Biochemist: What is the target?

Structural biologist: A transposase from Geobacteraceae, possibly just one domain. The site is largely helical, with nonpolar side chains beside polar and charged ones.

Biochemist: The target sequence is: MNTVADMMLEMKKEFSIEMLDEDACREWFLKKIHAGGVHCPECSKEIASKRKLDTFWGMRRVNCPFCGRSFSAVTGTPLNGIGIEFRALYLLLFMVSHGVSVNRIADQLGISTGAAYLWANKAKCVDRARHEPPLGP

Our starting 73-residue minibinder is: SPVELARSFEDKTPKKNRQYVDELVDVFEGEPPTPAAARRLDEIRRRIEGTGDPGLLALALKLQSRLEEMRAQ

Predicted starting complex, target first:
Amino acid sequence: MNTVADMMLEMKKEFSIEMLDEDACREWFLKKIHAGGVHCPECSKEIASKRKLDTFWGMRRVNCPFCGRSFSAVTGTPLNGIGIEFRALYLLLFMVSHGVSVNRIADQLGISTGAAYLWANKAKCVDRARHEPPLGP
Amino acid sequence: SPVELARSFEDKTPKKNRQYVDELVDVFEGEPPTPAAARRLDEIRRRIEGTGDPGLLALALKLQSRLEEMRAQ
Repeated sequence: MNTVADMMLEMKKEFSIEMLDEDACREWFLKKIHAGGVHCPECSKEIASKRKLDTFWGMRRVNCPFCGRSFSAVTGTPLNGIGIEFRALYLLLFMVSHGVSVNRIADQLGISTGAAYLWANKAKCVDRARHEPPLGP
Repeated sequence: SPVELARSFEDKTPKKNRQYVDELVDVFEGEPPTPAAARRLDEIRRRIEGTGDPGLLALALKLQSRLEEMRAQ
């Protein structure tokens, strides 16, 4: 799950009433992004503390116990800088995938047109990082 | 199924808009996926857009996609 566009394609298959709940949407996005486990974005060490993980999954900032980096569940991910609710992002991506205009989406969700354009552009466009071949680690 | 999905929205849809859940269910109950059903669903979706309920709109869009899949079979 490397881009917003990838998330949009996956979510079209999973639409249900439960996905219109904010907590369910947050869990869906974060578990897809972090399917390989929770790692510090600076030092790459795995975060295993239950207290830190509970904070992390709640979208609050944690400090890496190894290097001190402050980060959240979206730091270094395609959702970095998200300023709308996860439910709104879910519905936005669903509507983009069905050809709803960005101005209509903003109106329907009660979000700014700037926020709607930002996320719709991420969903429709492949950014440069996605197009770079994966380096052999 | 389309009918089960639409009915799941009933309890979470405000009373003033529950008629749209019933209309969406009616498109799929007992009817083959005809061009007339597709036109009716599109009309229902347009009325739903006027309600300002984005969850109900998302439901209508999903059902349109499902109906087109059924018509393509």

Structural biologist: Every structure and binding outcome here is computed, not measured.

Biochemist: The first step is L61Q/K62I. Binder Leu61 touches target His98; binder Lys62 meets target Phe15 and Phe94 and hydrogen-bonds to the target's Lys12 backbone. Would this outcompete the starting baseline?

Structural biologist: No, it would plausibly lose badly. No reliable pose emerges. Losing both a nonpolar contact and a hydrogen bond may be responsible.

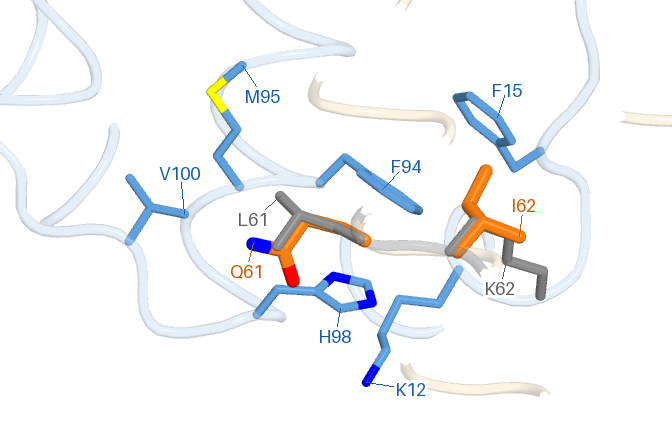
L61Q/K62I overlaid on the earlier pose near target Lys12, Phe15, Phe94 and His98, with old side chains gray, new ones orange and target residues blue. Each close-up shows one of several predicted models, with close polar atoms joined by dashes; the description keeps to bonds found in a majority of the models.

Biochemist: In L5F/L57F, binder Leu5 grazes target Phe15 and Ser16, and Leu57 meets target Gln108. How does binding compare?

Structural biologist: It is predicted to improve, so this becomes the baseline. Phe5 settles against target Phe15 and Ser16, while Phe57 reaches target Met95 and Val100 besides Gln108. The larger rings probably fill space the leucines leave, though either could deserve the credit.

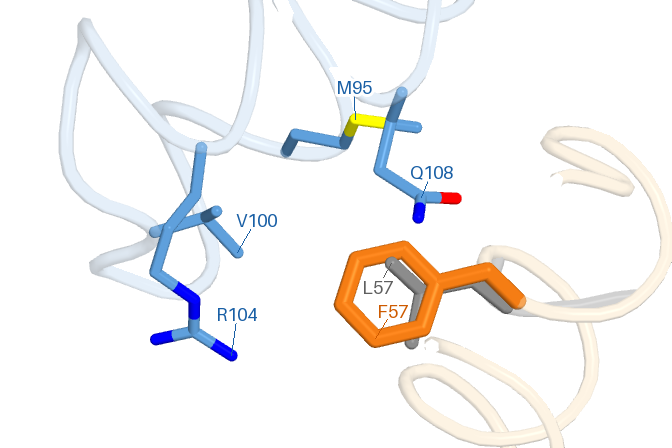
L57F beside target Met95, Val100 and Gln108.

Biochemist: F5Y/K12Y changes that Phe5 and the binder's own Lys12, which touches target Ile17. Verdict?

Structural biologist: Predicted detrimental. Tyr12 keeps the Ile17 contact, but Tyr5 trades its packing for a hydrogen bond to the target's Phe15 backbone, apparently a poor exchange.

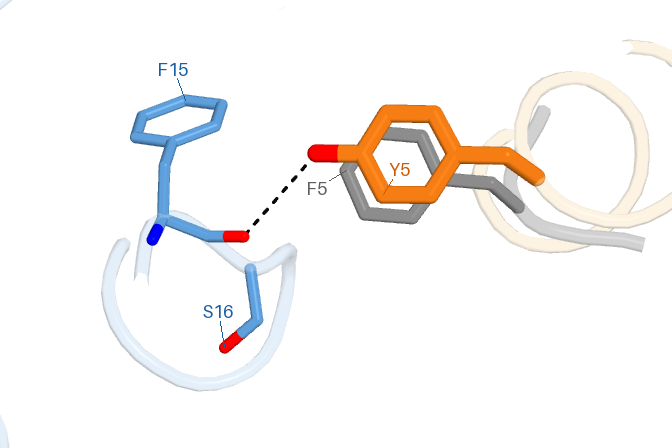
F5Y beside target Phe15 and Ser16.

Biochemist: F57L/A60H replaces binder Phe57, against target Met95, Val100 and Gln108, and Ala60, which has no steady partner. Expected effect?

Structural biologist: Expected to diminish binding. His60 finds no partner either, and Leu57 misses target Val100, suggesting that the ring's reach matters.

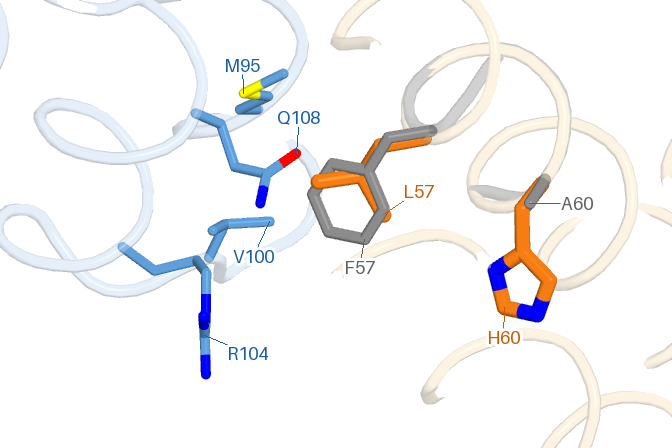
F57L/A60H with target Met95, Val100 and Gln108.

Biochemist: In F5M/A58K, binder Phe5 contacts target Phe15 and Ser16, and Ala58 target Phe15 and Phe94. Does it cost us anything?

Structural biologist: Yes, heavily in the prediction, with no dependable pose. A long, charged lysine probably fits poorly where alanine nestles against two aromatic rings.

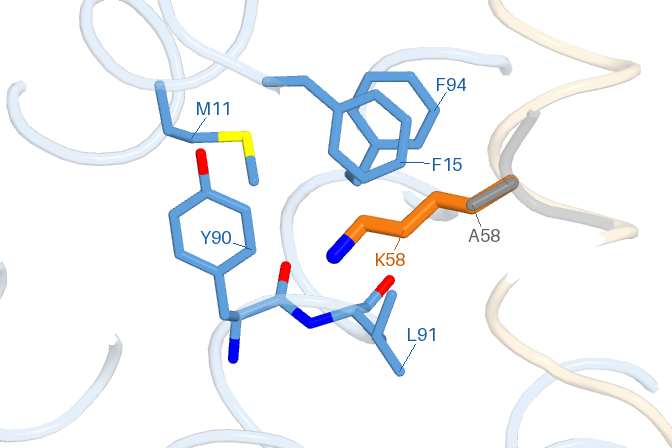
A58K overlaid on the earlier pose near target Phe15 and Phe94.

Biochemist: With P54A/S65I, binder Pro54 starts against target Leu91 and Leu109, and Ser65 brushes target His98. Would it beat the baseline?

Structural biologist: No, it plausibly falls far behind. Ala54 touches target Gln108 instead of the leucines, and Ile65 meets His98 while binder Leu61 loses it. Proline's ring may suit that leucine patch better.

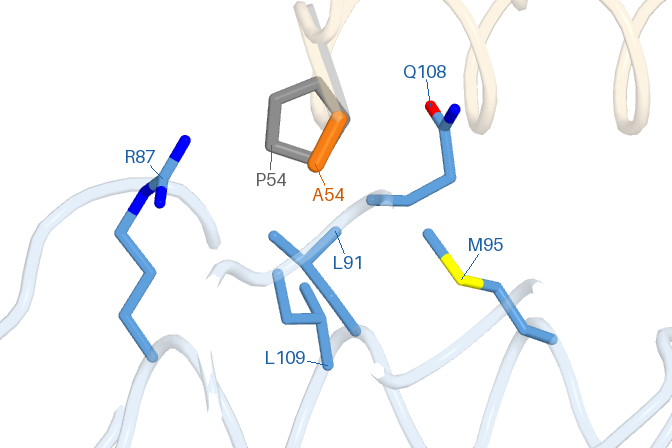
P54A near target Leu91, Gln108 and Leu109.

Biochemist: F9M/F57N replaces binder Phe9, on target Phe15, Ser16, Ile17 and Leu20, and Phe57, on target Met95, Val100 and Gln108. How does it compare?

Structural biologist: Predicted binding is far worse, and the pose is uncertain. Removing two rings likely strips too much nonpolar contact.

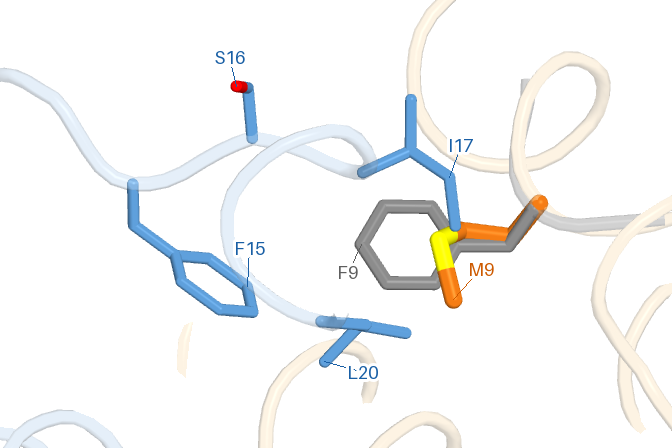
F9M overlaid on the earlier pose near target Phe15, Ile17 and Leu20.

Biochemist: In E49R/K62R, binder Glu49 forms a salt bridge with target Arg104 and a backbone hydrogen bond with Gln108; Lys62 touches target Phe94. Verdict?

Structural biologist: Predicted strongly detrimental, without a trustworthy pose. Arg49 would face another positive charge, a plausible cause, though Arg62 may contribute.

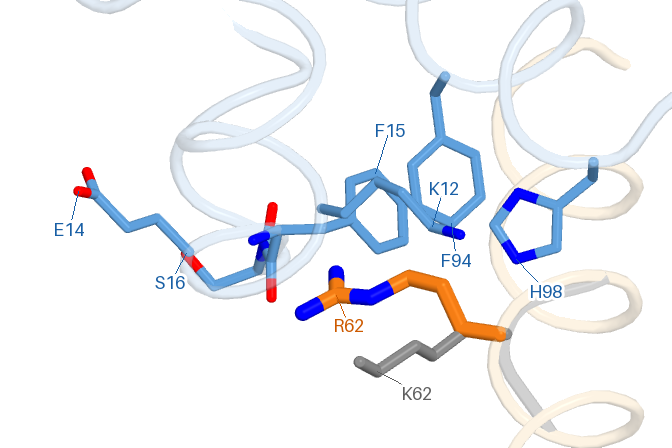
K62R overlaid on the earlier pose near target Lys12, Phe15 and Phe94.

Biochemist: F9W/G55L enlarges binder Phe9, on the target's Phe15 patch, and Gly55, which skims target Leu20 and Arg87. What should we expect?

Structural biologist: Weaker predicted binding. Leu55 meets target Leu20 and Leu91, but Trp9 loses Ser16, binder Phe5 loses both partners, and Pro54 leaves Leu91. The bulk seems to displace neighbours.

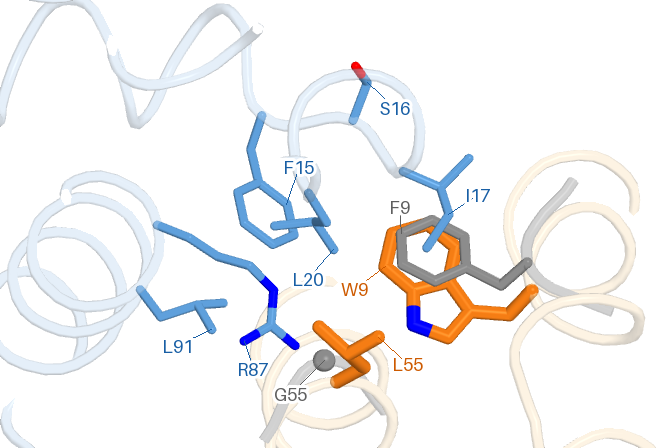
F9W/G55L near target Phe15, Leu20 and Leu91.

Biochemist: F9M/S65I alters that same Phe9, plus Ser65 at the edge of target His98. Any cost?

Structural biologist: Yes, a large predicted loss, with no convincing placement. Each substitution has already appeared in a poor variant, so blame is hard to assign.

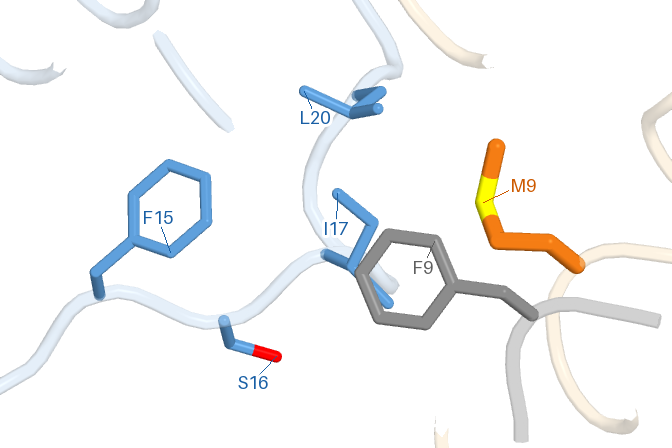
F9M near target Phe15, Ser16, Ile17 and Leu20.

Biochemist: In P32G/R45V, binder Pro32 is a loop residue without steady target contact, and Arg45 lies near target Arg104. Would this outcompete the baseline?

Structural biologist: Yes, plausibly, and it becomes the new baseline. Neither new residue holds a target contact. Relief of repulsion between the arginines is a likely reason, although a loop effect cannot be excluded.

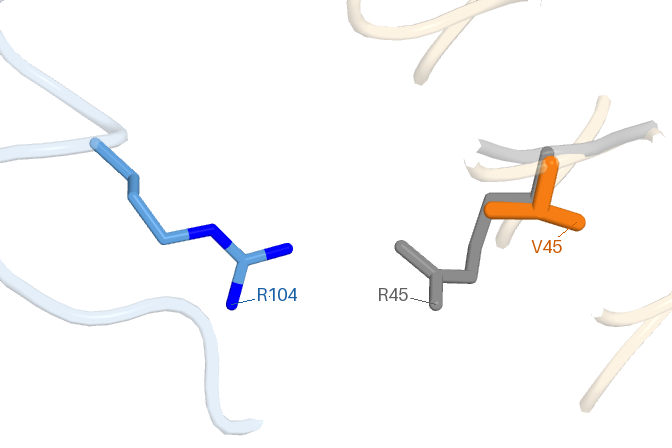
R45V near target Arg104.

Biochemist: G55F/K62A changes binder Gly55, barely reaching target Leu20 and Arg87, and Lys62, on target Phe15, Phe94 and the Lys12 backbone. How does it compare?

Structural biologist: It is modelled to bind worse. Phe55 reaches target Phe15, Ile17, Met19, Leu20 and Leu91, but Ala62 keeps only Phe94, and binder Phe9 loses Leu20. The added packing apparently cannot offset those losses.

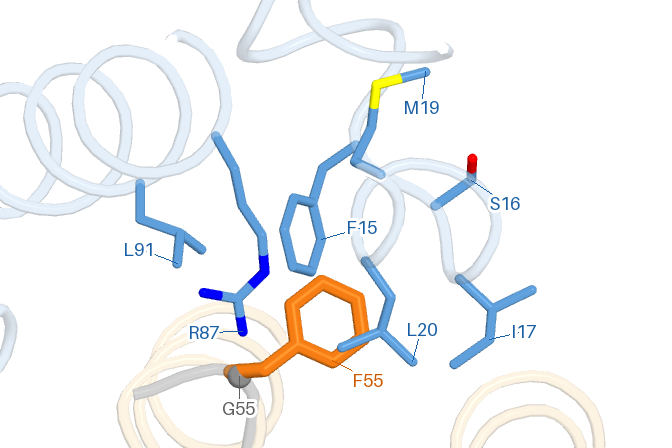
G55F among target Phe15, Ile17, Met19, Leu20 and Leu91.

Biochemist: E49D/P54A shortens binder Glu49, paired with target Arg104 and Gln108, and replaces Pro54, against target Leu109. Verdict?

Structural biologist: Strongly detrimental, by prediction. Asp49 keeps its partners and adds a hydrogen bond to Gln108, while Ala54 only grazes its surroundings. That casts suspicion on losing proline.

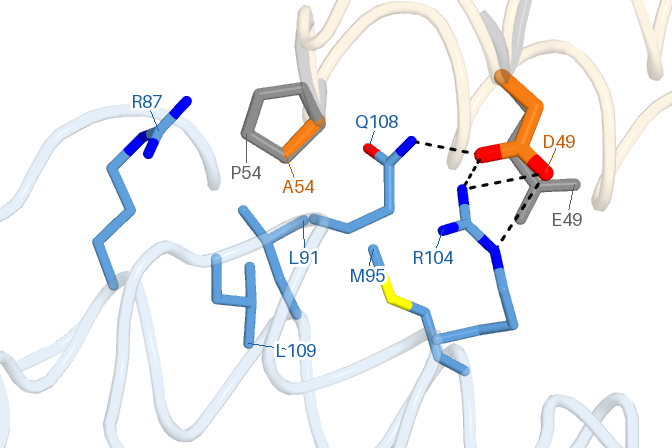
E49D/P54A near target Arg104, Gln108 and Leu109.

Biochemist: E49Y/F57T replaces that salt-bridging Glu49, and Phe57 on target Met95, Val100 and Gln108. Expected effect?

Structural biologist: Expected to diminish binding greatly. Tyr49 lies against target Arg104 without a salt bridge, and Thr57 hydrogen-bonds to Gln108 but misses Val100. Binder Lys62 also loses its hydrogen bond. The new contacts seem poor compensation.

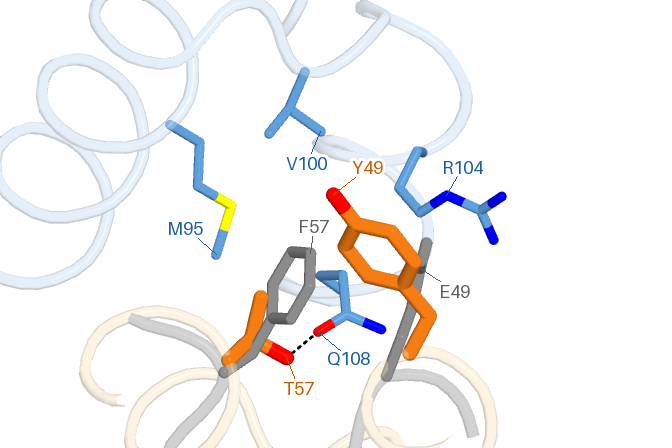
E49Y/F57T near target Met95, Val100, Arg104 and Gln108.

Biochemist: F5M/E49D changes binder Phe5, on target Phe15 and Ser16, and Glu49 again. Does it cost binding?

Structural biologist: Yes, the prediction drops. Met5 retains only Phe15, while Asp49 keeps the salt bridge and again adds a hydrogen bond. The drop is smaller than with E49D/P54A, consistent with Pro54 mattering.

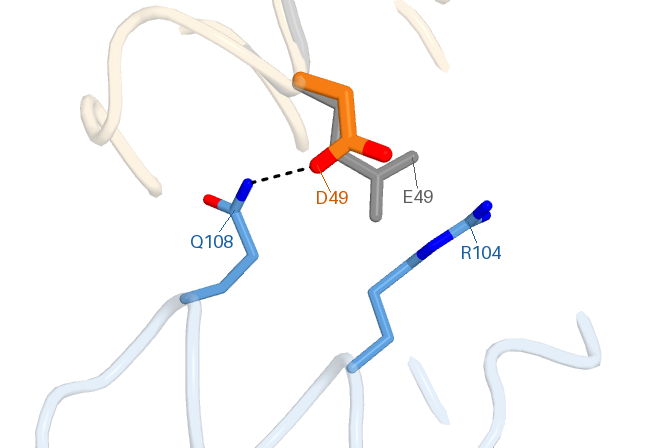
E49D beside target Arg104 and Gln108.

Biochemist: F57M/K62E swaps binder Phe57, spanning target Met95, Val100 and Gln108, and Lys62, on target Phe15, Phe94 and Lys12. Would it win?

Structural biologist: No, it would plausibly lose by far. Met57 keeps only Met95, and Glu62 only Phe15. Glutamate cannot donate lysine's hydrogen bond, which probably compounds the lost packing.

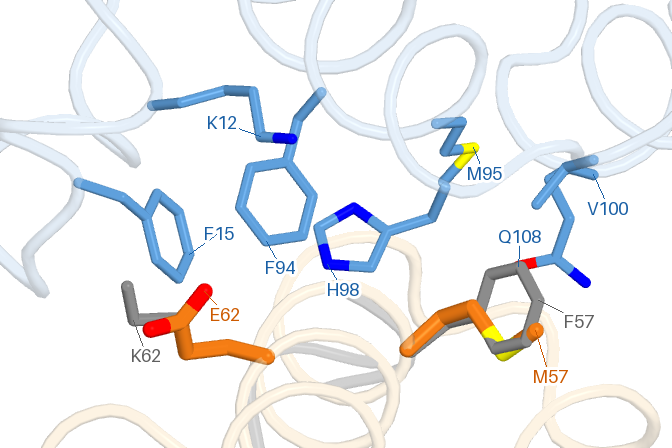
F57M/K62E near target Lys12, Phe15, Phe94 and Met95.

Biochemist: In S8T/F57M, binder Ser8 just reaches target Ile17, and Phe57 has those same partners. How does it compare?

Structural biologist: Far worse in predicted binding. Thr8 rests on Ile17, but Met57 again holds only Met95, and binder Leu61 loses target Val100. Losing the ring looks the likelier cause.

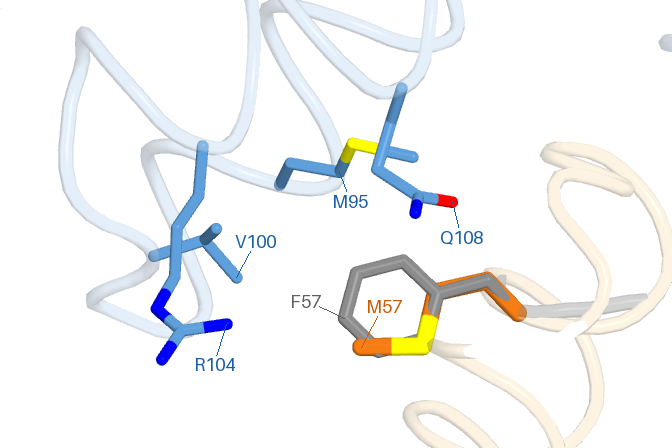
F57M near target Met95, Val100 and Gln108.

Biochemist: Which design is best overall?

Structural biologist: The one carrying L5F/L57F and P32G/R45V, predicted to bind far better than the start, with a confidently modelled interface. Its sequence is: SPVEFARSFEDKTPKKNRQYVDELVDVFEGEGPTPAAARRLDEIVRRIEGTGDPGLFALALKLQSRLEEMRAQ

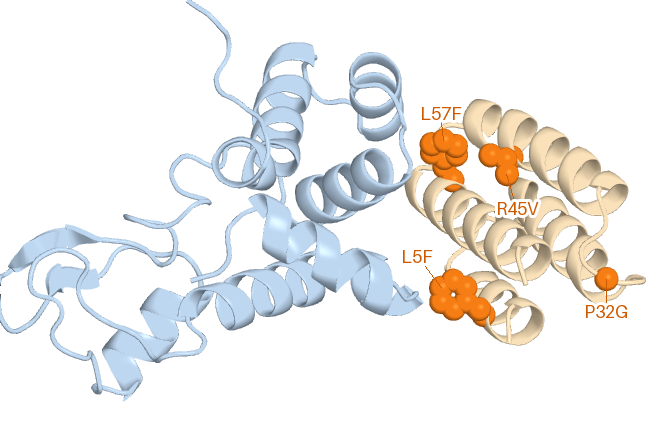
The final complex, with the target pale blue, the binder pale orange and side chains differing from the start as orange spheres.

Biochemist: So what does this target want?

Structural biologist: The predictions favor phenylalanine at binder positions 5 and 9, against the target's Phe15 to Leu20 stretch, and at 57, across target Met95, Val100 and Gln108. Around these they favor Pro54 on target Leu109, a small Ala58 against target Phe15 and Phe94, and a nonpolar Leu61 by target His98. Binder Glu49 supplies negative charge for target Arg104, and Lys62 a donor for the target's Lys12 backbone. They disfavor positive charge near Arg104, bulk at position 55, and smaller or more polar replacements for the rings. Since substitutions always come in pairs, each individual preference remains an inference.